The binder covered a mostly helical surface of a Phytophthora bZIP transcription factor, where tryptophan, methionine, leucine and phenylalanine side chains lay among charged residues. Every structure and outcome here was computed, and none was measured.

Target sequence: MELLTSPAKLKETNKRKREEDNKFRRREQCRANQARYRDKQRNAQLQLERSVEQLHKELETLKRRYRDLASRERSNQSPWSVVAEVFRLLETSFRSPWRMSSTQEMKNHSETRQILAILERSFAHDAAMGELQGVDALMEQLLLFSQFFGKPHLKLQRIESVAFGVMAARAKLSLTVTEFTLRHAFPHLEETVSVDDHGLLSQRLLGQRLECNCSLTFLFDGDSARVVRVEINIDLTTPLLQALGSLKDVSKVLEHARVSSECVIGGDGEKGVLSDNRSNDSTSS

Starting minibinder: SDEEILDLAIEAILLAKEGRMREAKRALRELERKARDPRDRELARRAYEHAERFERAGPPESELFQMRVLVILFRLYFKYIRLV

Predicted structure:
């Protein structure tokens, strides 16, 4: 037999609610009615100064909106132009962040500011890339790829509409396999011999130039016309097959590859930053 | 201020790229103290830990920790350059 809640506990709960309403405070402090002296002239000047400041803020807001509208009027606001502009800046930014060498260069880096401005204007605030949110994650992925492989080069080949509100950009990503690549993305190849005993796979890959077909798929919101999702797909299988000549060897390379999140692309081991990014499963196969 | 965080992130980036991790750690410690967002403070702390691992690791492994420091710092750089 279980004990029932006592009436005293119910009464205590109701008492608590009633006491919350009694907590006004305070105040009927009708003390100083005589402080109406208040320097009316001083308050009027302060009000004018605040009004001027508010108008300046409104003017800056309107100037910003005007620049945005003028930009759309002068440039194609279509999804095609958004994708093309993003790629133009990504192609240049892909090389630039690691090469900046001074404080002044980094603070005044117009390419970075331009791409961030375009992304802020053309992307939803919470635009998604796998589990990642925001265009900062896209920039981070490109930085990581540019460091895990040598001489990265991204070239847009074409943009196509695959459905209403869905744009696909086909691109070529050229990457060189370096010692860093082998140590950190493919450590399992250190002692792996090719299927035909042609030597270590790591030695056969070192220095190889991989020409990867890749695509970025942009999903646009029908109402806002902003990008709400980007999907990235990189094909590592085809260039590895061209370099190694055997699908069995390609499978050995990719089966335990660490190009995803944990040690390579995630950087500090942040959960899910890169591991759920389908673009980092470059095989997509 | 946001500008101070940006300046510290840039300073740490340039030092870390040159492998000057002791100096980068000083900038990271200052960044951790001045950042108002707890997530940014945690990022600075994690970068500091990777910088310490860089100093202890031998040459091949140290380059991975250098990269980890830089990735975190570029996240902060991209965030704060928008705010300034």
């Amino acid at each position: 037999m279980e004990l029932l809640t006592s009436p005293a506990k119910l009464k205590e709960t109701n008492k608590r609610k009633r006491e919350e309403d009694n907590k006004f405070r305070r105040r009927e402090q009708c003390r100083a009615n005589q402080a109406r002296y208040r320097d009316k002239q001083r308050n009027a000047q302060l009000q004018l100064e605040r009004s001027v400041e508010q108008l300046h803020k409104e003017l800056e807001t309107l100037k910003r909106r005007y620049r945005d509208l003028a930009s759309r009027e002068r440039s194609n606001q279509s999804p095609w132009s958004v994708v093309a502009e993003v790629f133009r800046l990504l192609e240049t930014s892909f090389r630039s962040p690691w090469r900046m060498s001074s404080t002044q260069e980094m603070k005044n880096h117009s390419e970075t500011r331009q791409i961030l401005a375009i992304l802020e204007r053309s992307f939803a605030h919470d635009a998604a890339m796998g589990e990642l949110q925001g265009v900062d994650a896209l920039m981070e992925q490109l930085l990581l790829f540019s460091q895990f492989f040598g001489k990265p080069h991204l070239k847009l080949q074409r943009i196509e509409s695959v459905a209403f509100g869905v744009m696909a950009a086909r691109a070529k990503l050229s990457l060189t396999v370096t010692e860093f690549t082998l140590r950190h993305a493919f450590p399992h190849l250190e002692e792996t011999v090719s299927v035909d005993d042609h030597g270590l796979l790591s030695q056969r890959l070192l220095g190889q130039r991989l020409e990867c077909n890749c695509s970025l798929t942009f999903l646009f919101d029908g109402d806002s016309a902003r990008v709400v999702r980007v999907e990235i797909n990189i094909d590592l299988t085809t260039p590895l097959l061209q370099a190694l000549g055997s699908l069995k060897d390609v499978s050995k390379v990719l089966e335990h590859a660490r190009v995803s999140s944990e040690c390579v692309i995630g950087g500090d081991g942040e959960k899910g930053v890169l591991s759920d990014n389908r673009s980092n499963d470059s095989t997509s196969s | 201020s946001d500008e101070e965080i940006l300046d510290l992130a840039i300073e740490a980036i340039l030092l870390a790229k040159e492998g000057r991790m002791r100096e980068a750690k000083r900038a990271l410690r200052e960044l951790e103290r001045k950042a108002r967002d707890p997530r940014d403070r945690e990022l600075a702390r994690r970068a500091y830990e990777h910088a310490e691992r860089f100093e202890r690791a031998g040459p091949p492994e140290s380059e991975l920790f250098q990269m980890r420091v830089l990735v975190i710092l570029f996240r902060l750089y991209f965030k704060y350059i928008r705010l300034v």

The binder's helix 1 lay against the target stretch from Trp98 to Lys107, while its helix 4 ran from target Arg183 and His184, past Leu143, to Arg113. The binder had 84 residues, and every target residue named below has a higher number. Each candidate was made from the running best, initially this starting design.

## Candidate 1

Pro60Arg+Glu63Ile+Arg75Leu scored far below the start. On helix 4, Pro60 had rested against target Arg183, while Glu63 and Arg75 had formed salt bridges with Arg183 and Glu140. No reliable pose emerged, so blaming the lost charge pairs is only an inference.

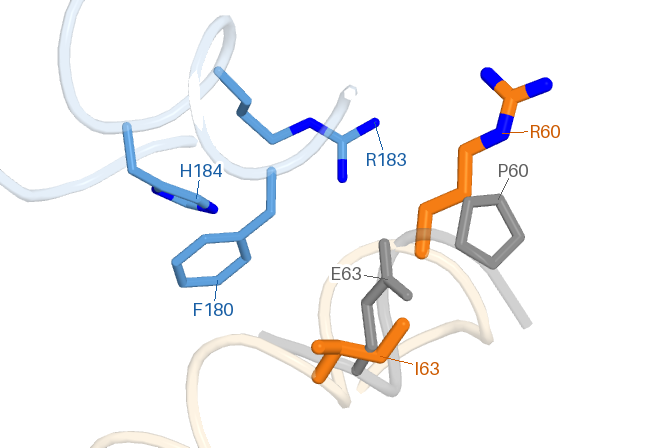
Glu63Ile and Pro60Arg near target Phe180, Arg183 and His184, with old side chains gray, new ones orange and target residues blue. Dashes in these pictures mark polar contacts in a single prediction; a bond that most other predictions lack is treated as absent in the text.

## Candidate 2

Glu61Lys+Glu63Met was inferior to the start by the score. Met63 still touched target His184 but lacked glutamate's hydrogen bond to it and its salt bridge with Arg183. Lys61 found no lasting partner, and the pose shifted, separating Pro60 from Arg183.

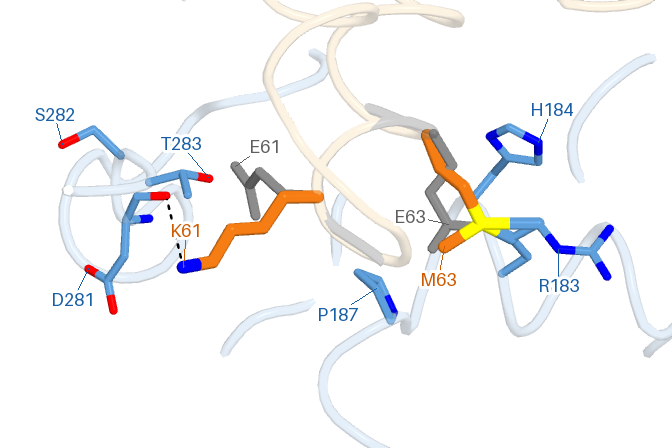
Glu63Met and Glu61Lys near target Arg183 and His184, with the old binder overlaid on the new pose.

## Candidate 3

The predicted effect of Asp7Tyr+Pro60Thr+Tyr77Ser was strongly negative. Asp7, on helix 1, had paired with target Lys107. Tyr77, on helix 4, had packed against Met100 and Met106 and hydrogen-bonded to the latter's backbone. Serine probably could not span that distance, though the variant's placement was uncertain.

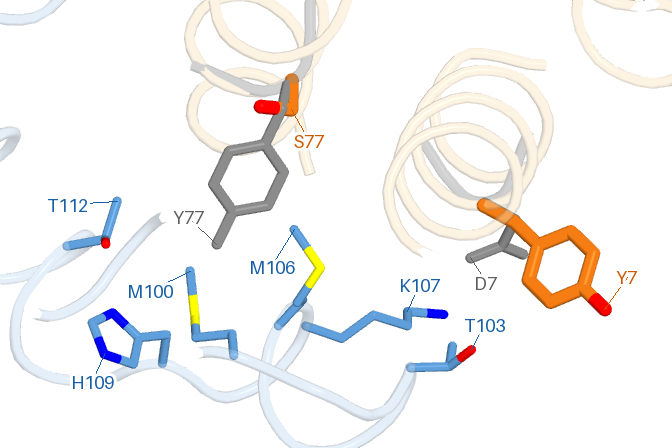
Asp7Tyr and Tyr77Ser, overlaid on the earlier pose, near target Met100, Met106 and Lys107.

## Candidate 4

Glu61Asp+Glu63Gln+Ile81Val scored about level with the start and was not kept. Gln63 lost the salt bridge to target Arg183, but Asp61 formed one in the shifted pose, possibly compensating. Val81, still branched and nonpolar, preserved isoleucine's packing and backbone hydrogen bond with Arg113.

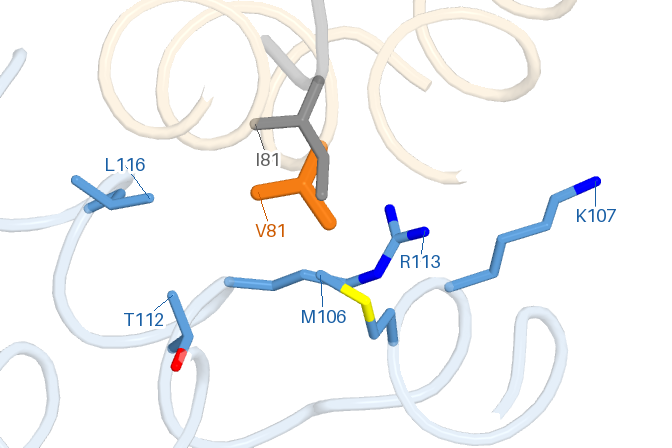
Ile81Val near target Thr112, Arg113 and Leu116.

## Candidate 5

Glu61Leu+Tyr77Glu+Ile81Leu fell far below the start. The complex could not be modelled with confidence. As in candidate 3, the Tyr77 ring was removed from beside two target methionines, and a carboxylate would plausibly suit that greasy patch poorly.

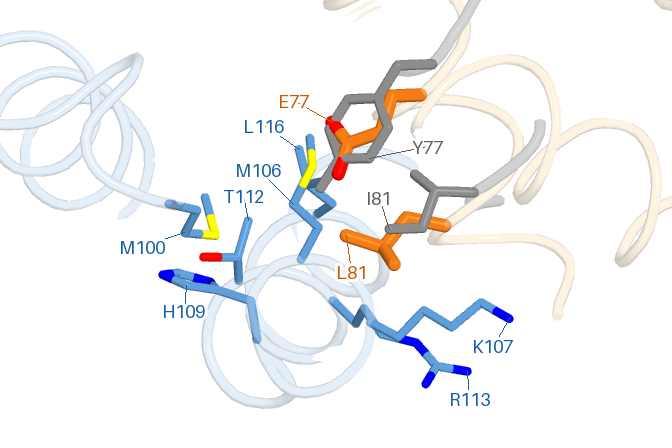
Ile81Leu and Tyr77Glu near target Met100, Met106 and Arg113.

## Candidate 6

Lys34Arg+Leu64Asp+Val71Leu scored above the start and became the running best. Midway along helix 4, Val71 had touched target Glu140 and Leu144; the longer leucine reached Trp98, Leu143 and Leu144. Asp64 exchanged packing against His184 for a hydrogen bond, while position 34, on helix 2, stayed outside the interface. Fuller hydrophobic packing may have helped, but no substitution was tested alone.

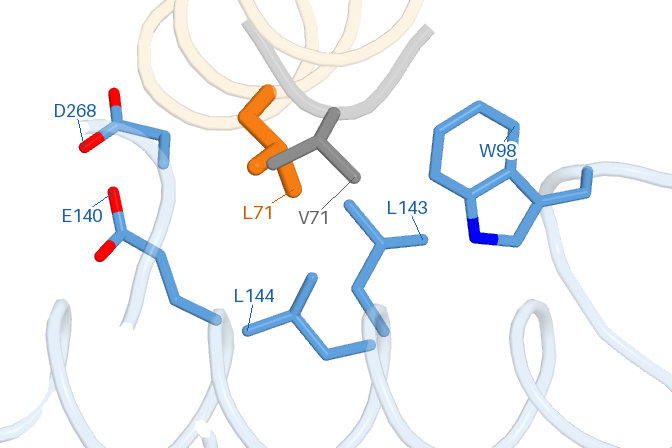
Val71Leu near target Trp98, Glu140, Leu143 and Leu144.

## Candidate 7

His50Asp+Glu63Tyr was superior to candidate 6 by the score, and both substitutions were carried forward. Tyr63 lay against target Arg183, giving up glutamate's salt bridge and its hydrogen bond to His184, so an acid here was evidently dispensable. Position 50, on helix 3, had no stable contact just before or after. The pose shifted, bringing Met67 onto target Trp98, Tyr77 onto Pro97 and Ile81 onto Thr112, which may explain the gain.

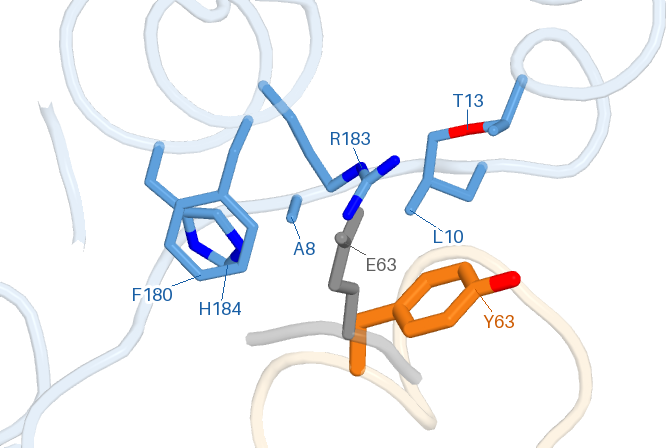
Glu63Tyr near target Phe180, Arg183 and His184.

## Candidate 8

Leu14Glu+Asp64Ser+Phe74Met had a large negative predicted effect relative to candidate 7. Leu14 had covered target Ser101, Ser102 and Met106, and Phe74 had sat among Pro97, Trp98, Met106 and Leu143. Asp64 by then lacked a steady partner, making the two nonpolar sites likelier causes, although no dependable pose was available to check.

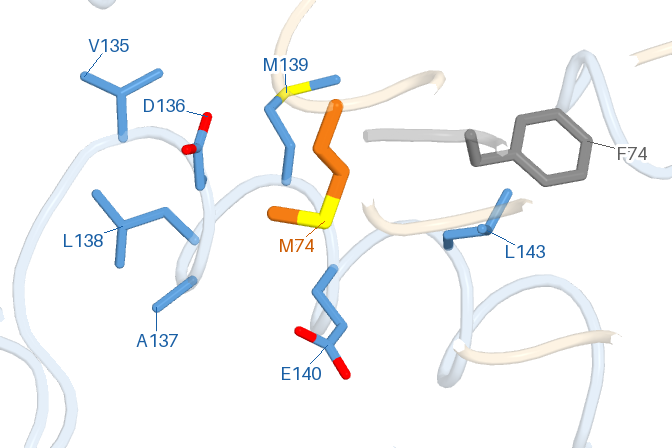
Phe74Met, overlaid on the earlier pose, near target Met139, Glu140 and Leu143.

## Candidate 9

Arg68Thr+Phe78Ser scored far below the running best. Arg68 had only grazed the target, whereas Phe78 had nestled against Pro97, Thr112, Leu116 and Met139. The new pose was unresolved, but a small polar serine would presumably leave that space unfilled.

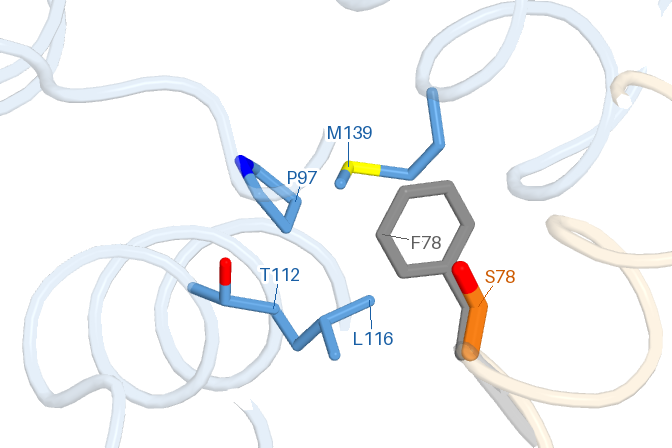
Phe78Ser, overlaid on the earlier pose, near target Pro97, Thr112, Leu116 and Met139.

## Candidate 10

By the score, Asp64Ser+Ile81Asp was greatly inferior to the running best. Ile81 had packed against target Thr112 and Arg113, and the variant could not be placed reliably. Since valine had been tolerated, this site seemed to favor nonpolar bulk despite the nearby arginine, though Asp64Ser may also have contributed.

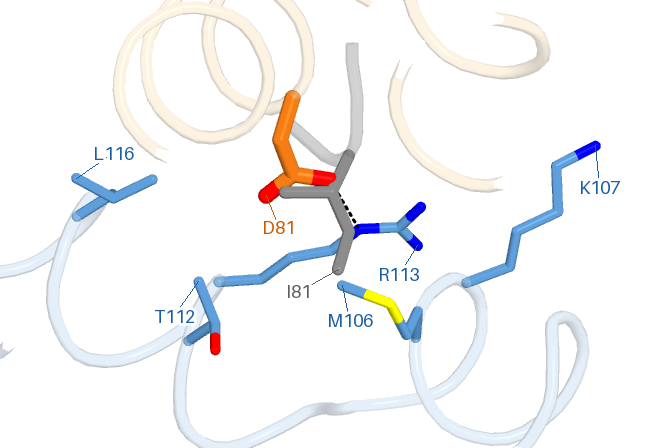
Ile81Asp near target Thr112, Arg113 and Leu116.

## Candidate 11

The predicted effect of Glu3Asp+Pro38Glu+Leu71Met was positive, and this design replaced candidate 7 as the running best. Leu71 had by then been touching target Leu144 and Leu274; flexible Met71 reached Trp98, Glu140, Leu143 and Leu144. Asp3 kept the salt bridge to Lys107 and position 38, on helix 3, remained off the interface, so methionine's fit was a plausible but unproven explanation.

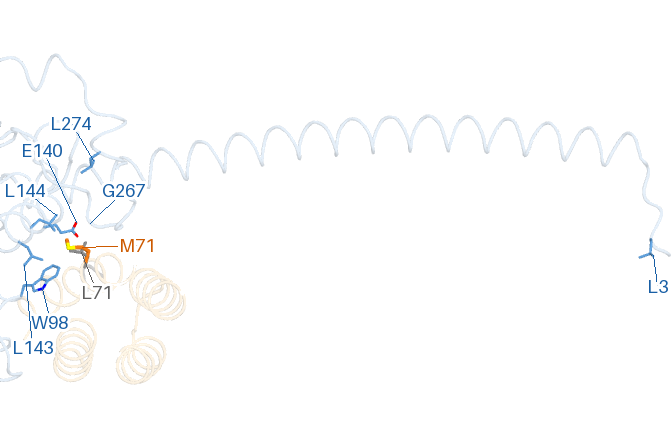
Leu71Met near target Trp98, Glu140, Leu143 and Leu144.

## Candidate 12

Leu14Met+Arg46Gln+Leu70Lys scored far below candidate 11. Met14 retained leucine's partners, and position 46 had none. Leu70 had leaned on target Trp98, but Lys70 merely brushed Gln147. Lys17 and Met67 also stopped packing against Trp98, suggesting that the added charge disturbed the cluster around this ring.

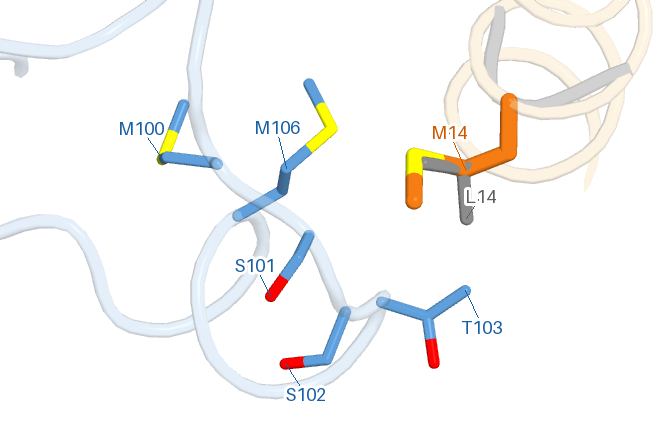
Leu14Met near target Ser101, Ser102 and Met106, with the old binder overlaid on the new pose.

## Candidate 13

Asp7Leu+Ile10Ser+Ile81Gln was far inferior to the running best by the score. The binder adopted a different pose. Leu7 met target Met106 instead of pairing with Lys107, Ser10 touched Trp98 instead of Thr103, Met106 and Lys107, and Gln81 lost the backbone hydrogen bond to Arg113. Losing anchors on both helices probably caused the rearrangement.

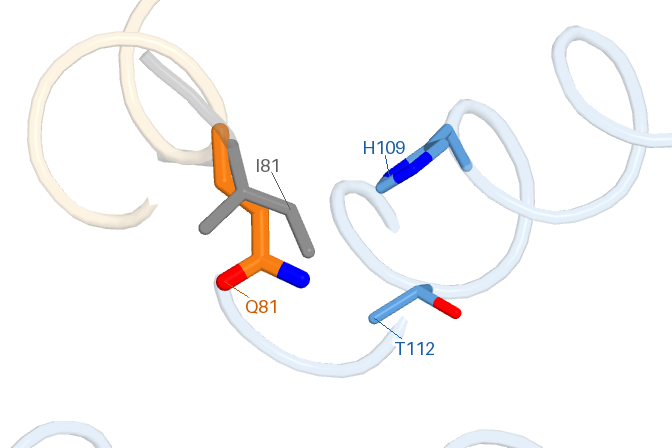
Ile81Gln near target His109 and Thr112, with the old binder overlaid on the new pose.

## Candidate 14

For Asp64Glu+Met67Gln+Phe74Leu, the predicted effect was strongly negative. Glu64 lost the salt bridge that Asp64 made with target Arg258 in the running best. Gln67 hydrogen-bonded to His184 but left Trp98 and Phe180 for Leu144 and Phe148, and the smaller Leu74 no longer reached Pro97 or Met106. The new contacts apparently did not repay these losses.

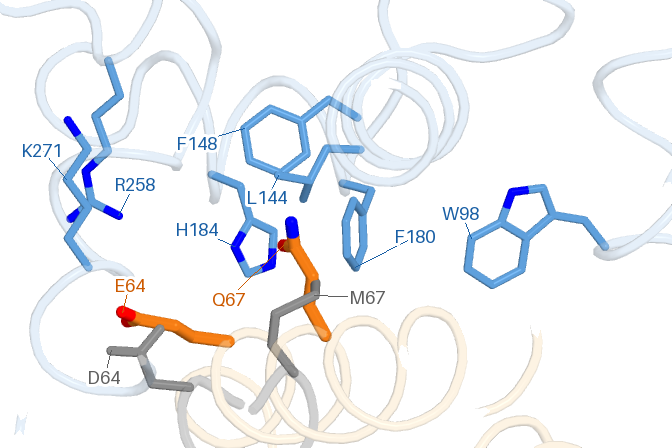
Met67Gln and Asp64Glu near target Trp98, Phe180, His184 and Arg258.

## Candidate 15

Met71Phe+Phe74His+Phe78Tyr came in far below the running best. In a shifted pose, Phe71 lost target Trp98 and Glu140, His74 lost Pro97 and Met106, and Tyr78 lost Leu143. A rigid ring at 71 and more polar rings at 74 and 78 may have matched this largely hydrophobic surface less well.

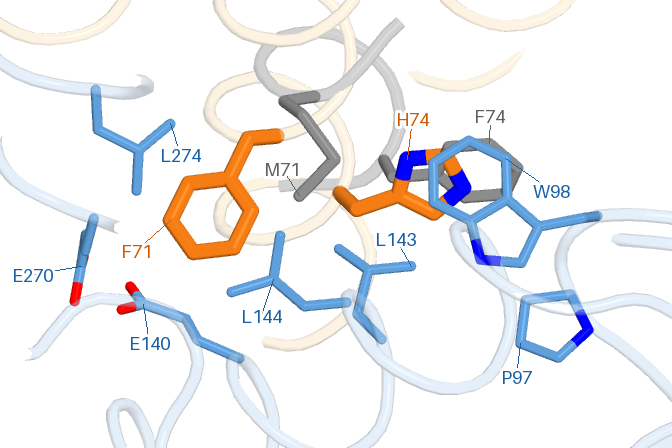
Met71Phe and Phe74His near target Pro97, Trp98, Leu143 and Leu144.

## Candidate 16

Arg46Lys+Met71Arg+Phe74Trp scored far below the running best. Arg71 gained a salt bridge with target Glu140 and Trp74 a hydrogen bond to Gln147, while position 46 stayed clear of the target. However, binder positions 17, 67, 70, 71 and 74 all lost their packing against Trp98, which likely outweighed the polar gains.

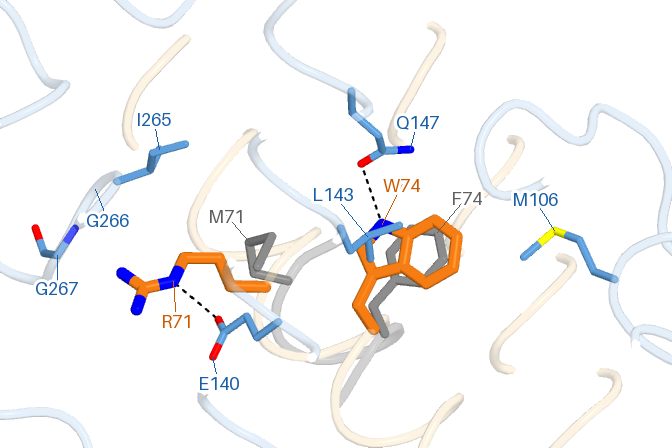
Met71Arg and Phe74Trp near target Met106, Glu140, Leu143 and Gln147.

## The overall best and what the target favored

Candidate 11 was the overall best, scoring far above the start with a confidently predicted interface. It carried Glu3Asp+Lys34Arg+Pro38Glu+His50Asp+Glu63Tyr+Leu64Asp+Val71Met.

Final sequence: SDDEILDLAIEAILLAKEGRMREAKRALRELERRARDERDRELARRAYEDAERFERAGPPESYDFQMRVLMILFRLYFKYIRLV

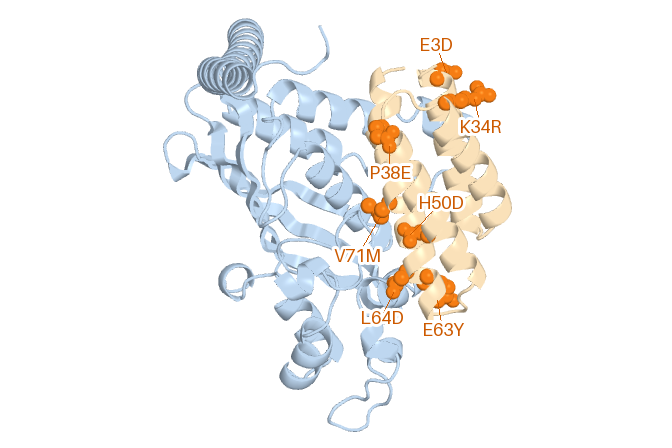
The final complex, with the target pale blue, the binder pale orange and side chains that differ from the start as orange spheres.

Because substitutions always came in groups, the preferences of single positions are inferences. The predictions favored a nonpolar face on helix 4, with Met67, Leu70, a flexible Met71 and Phe74 surrounding target Trp98. Further along, they favored Tyr77 against Met106, Phe78 against Leu116 and Met139, and a branched nonpolar residue at 81 beside Arg113. On helix 1, hydrophobic Ile10 and Leu14 covered target Met106, while Lys17 hydrogen-bonded to the target backbone.

Around this core, the predictions favored acids at binder positions 3 and 7 for target Lys107, Tyr63 against Arg183, Asp64 near Arg258 and Arg75 opposite Glu140. They disfavored designs that shrank the core side chains or made them polar or charged, even when a new hydrogen bond or salt bridge came in exchange for packing against Trp98.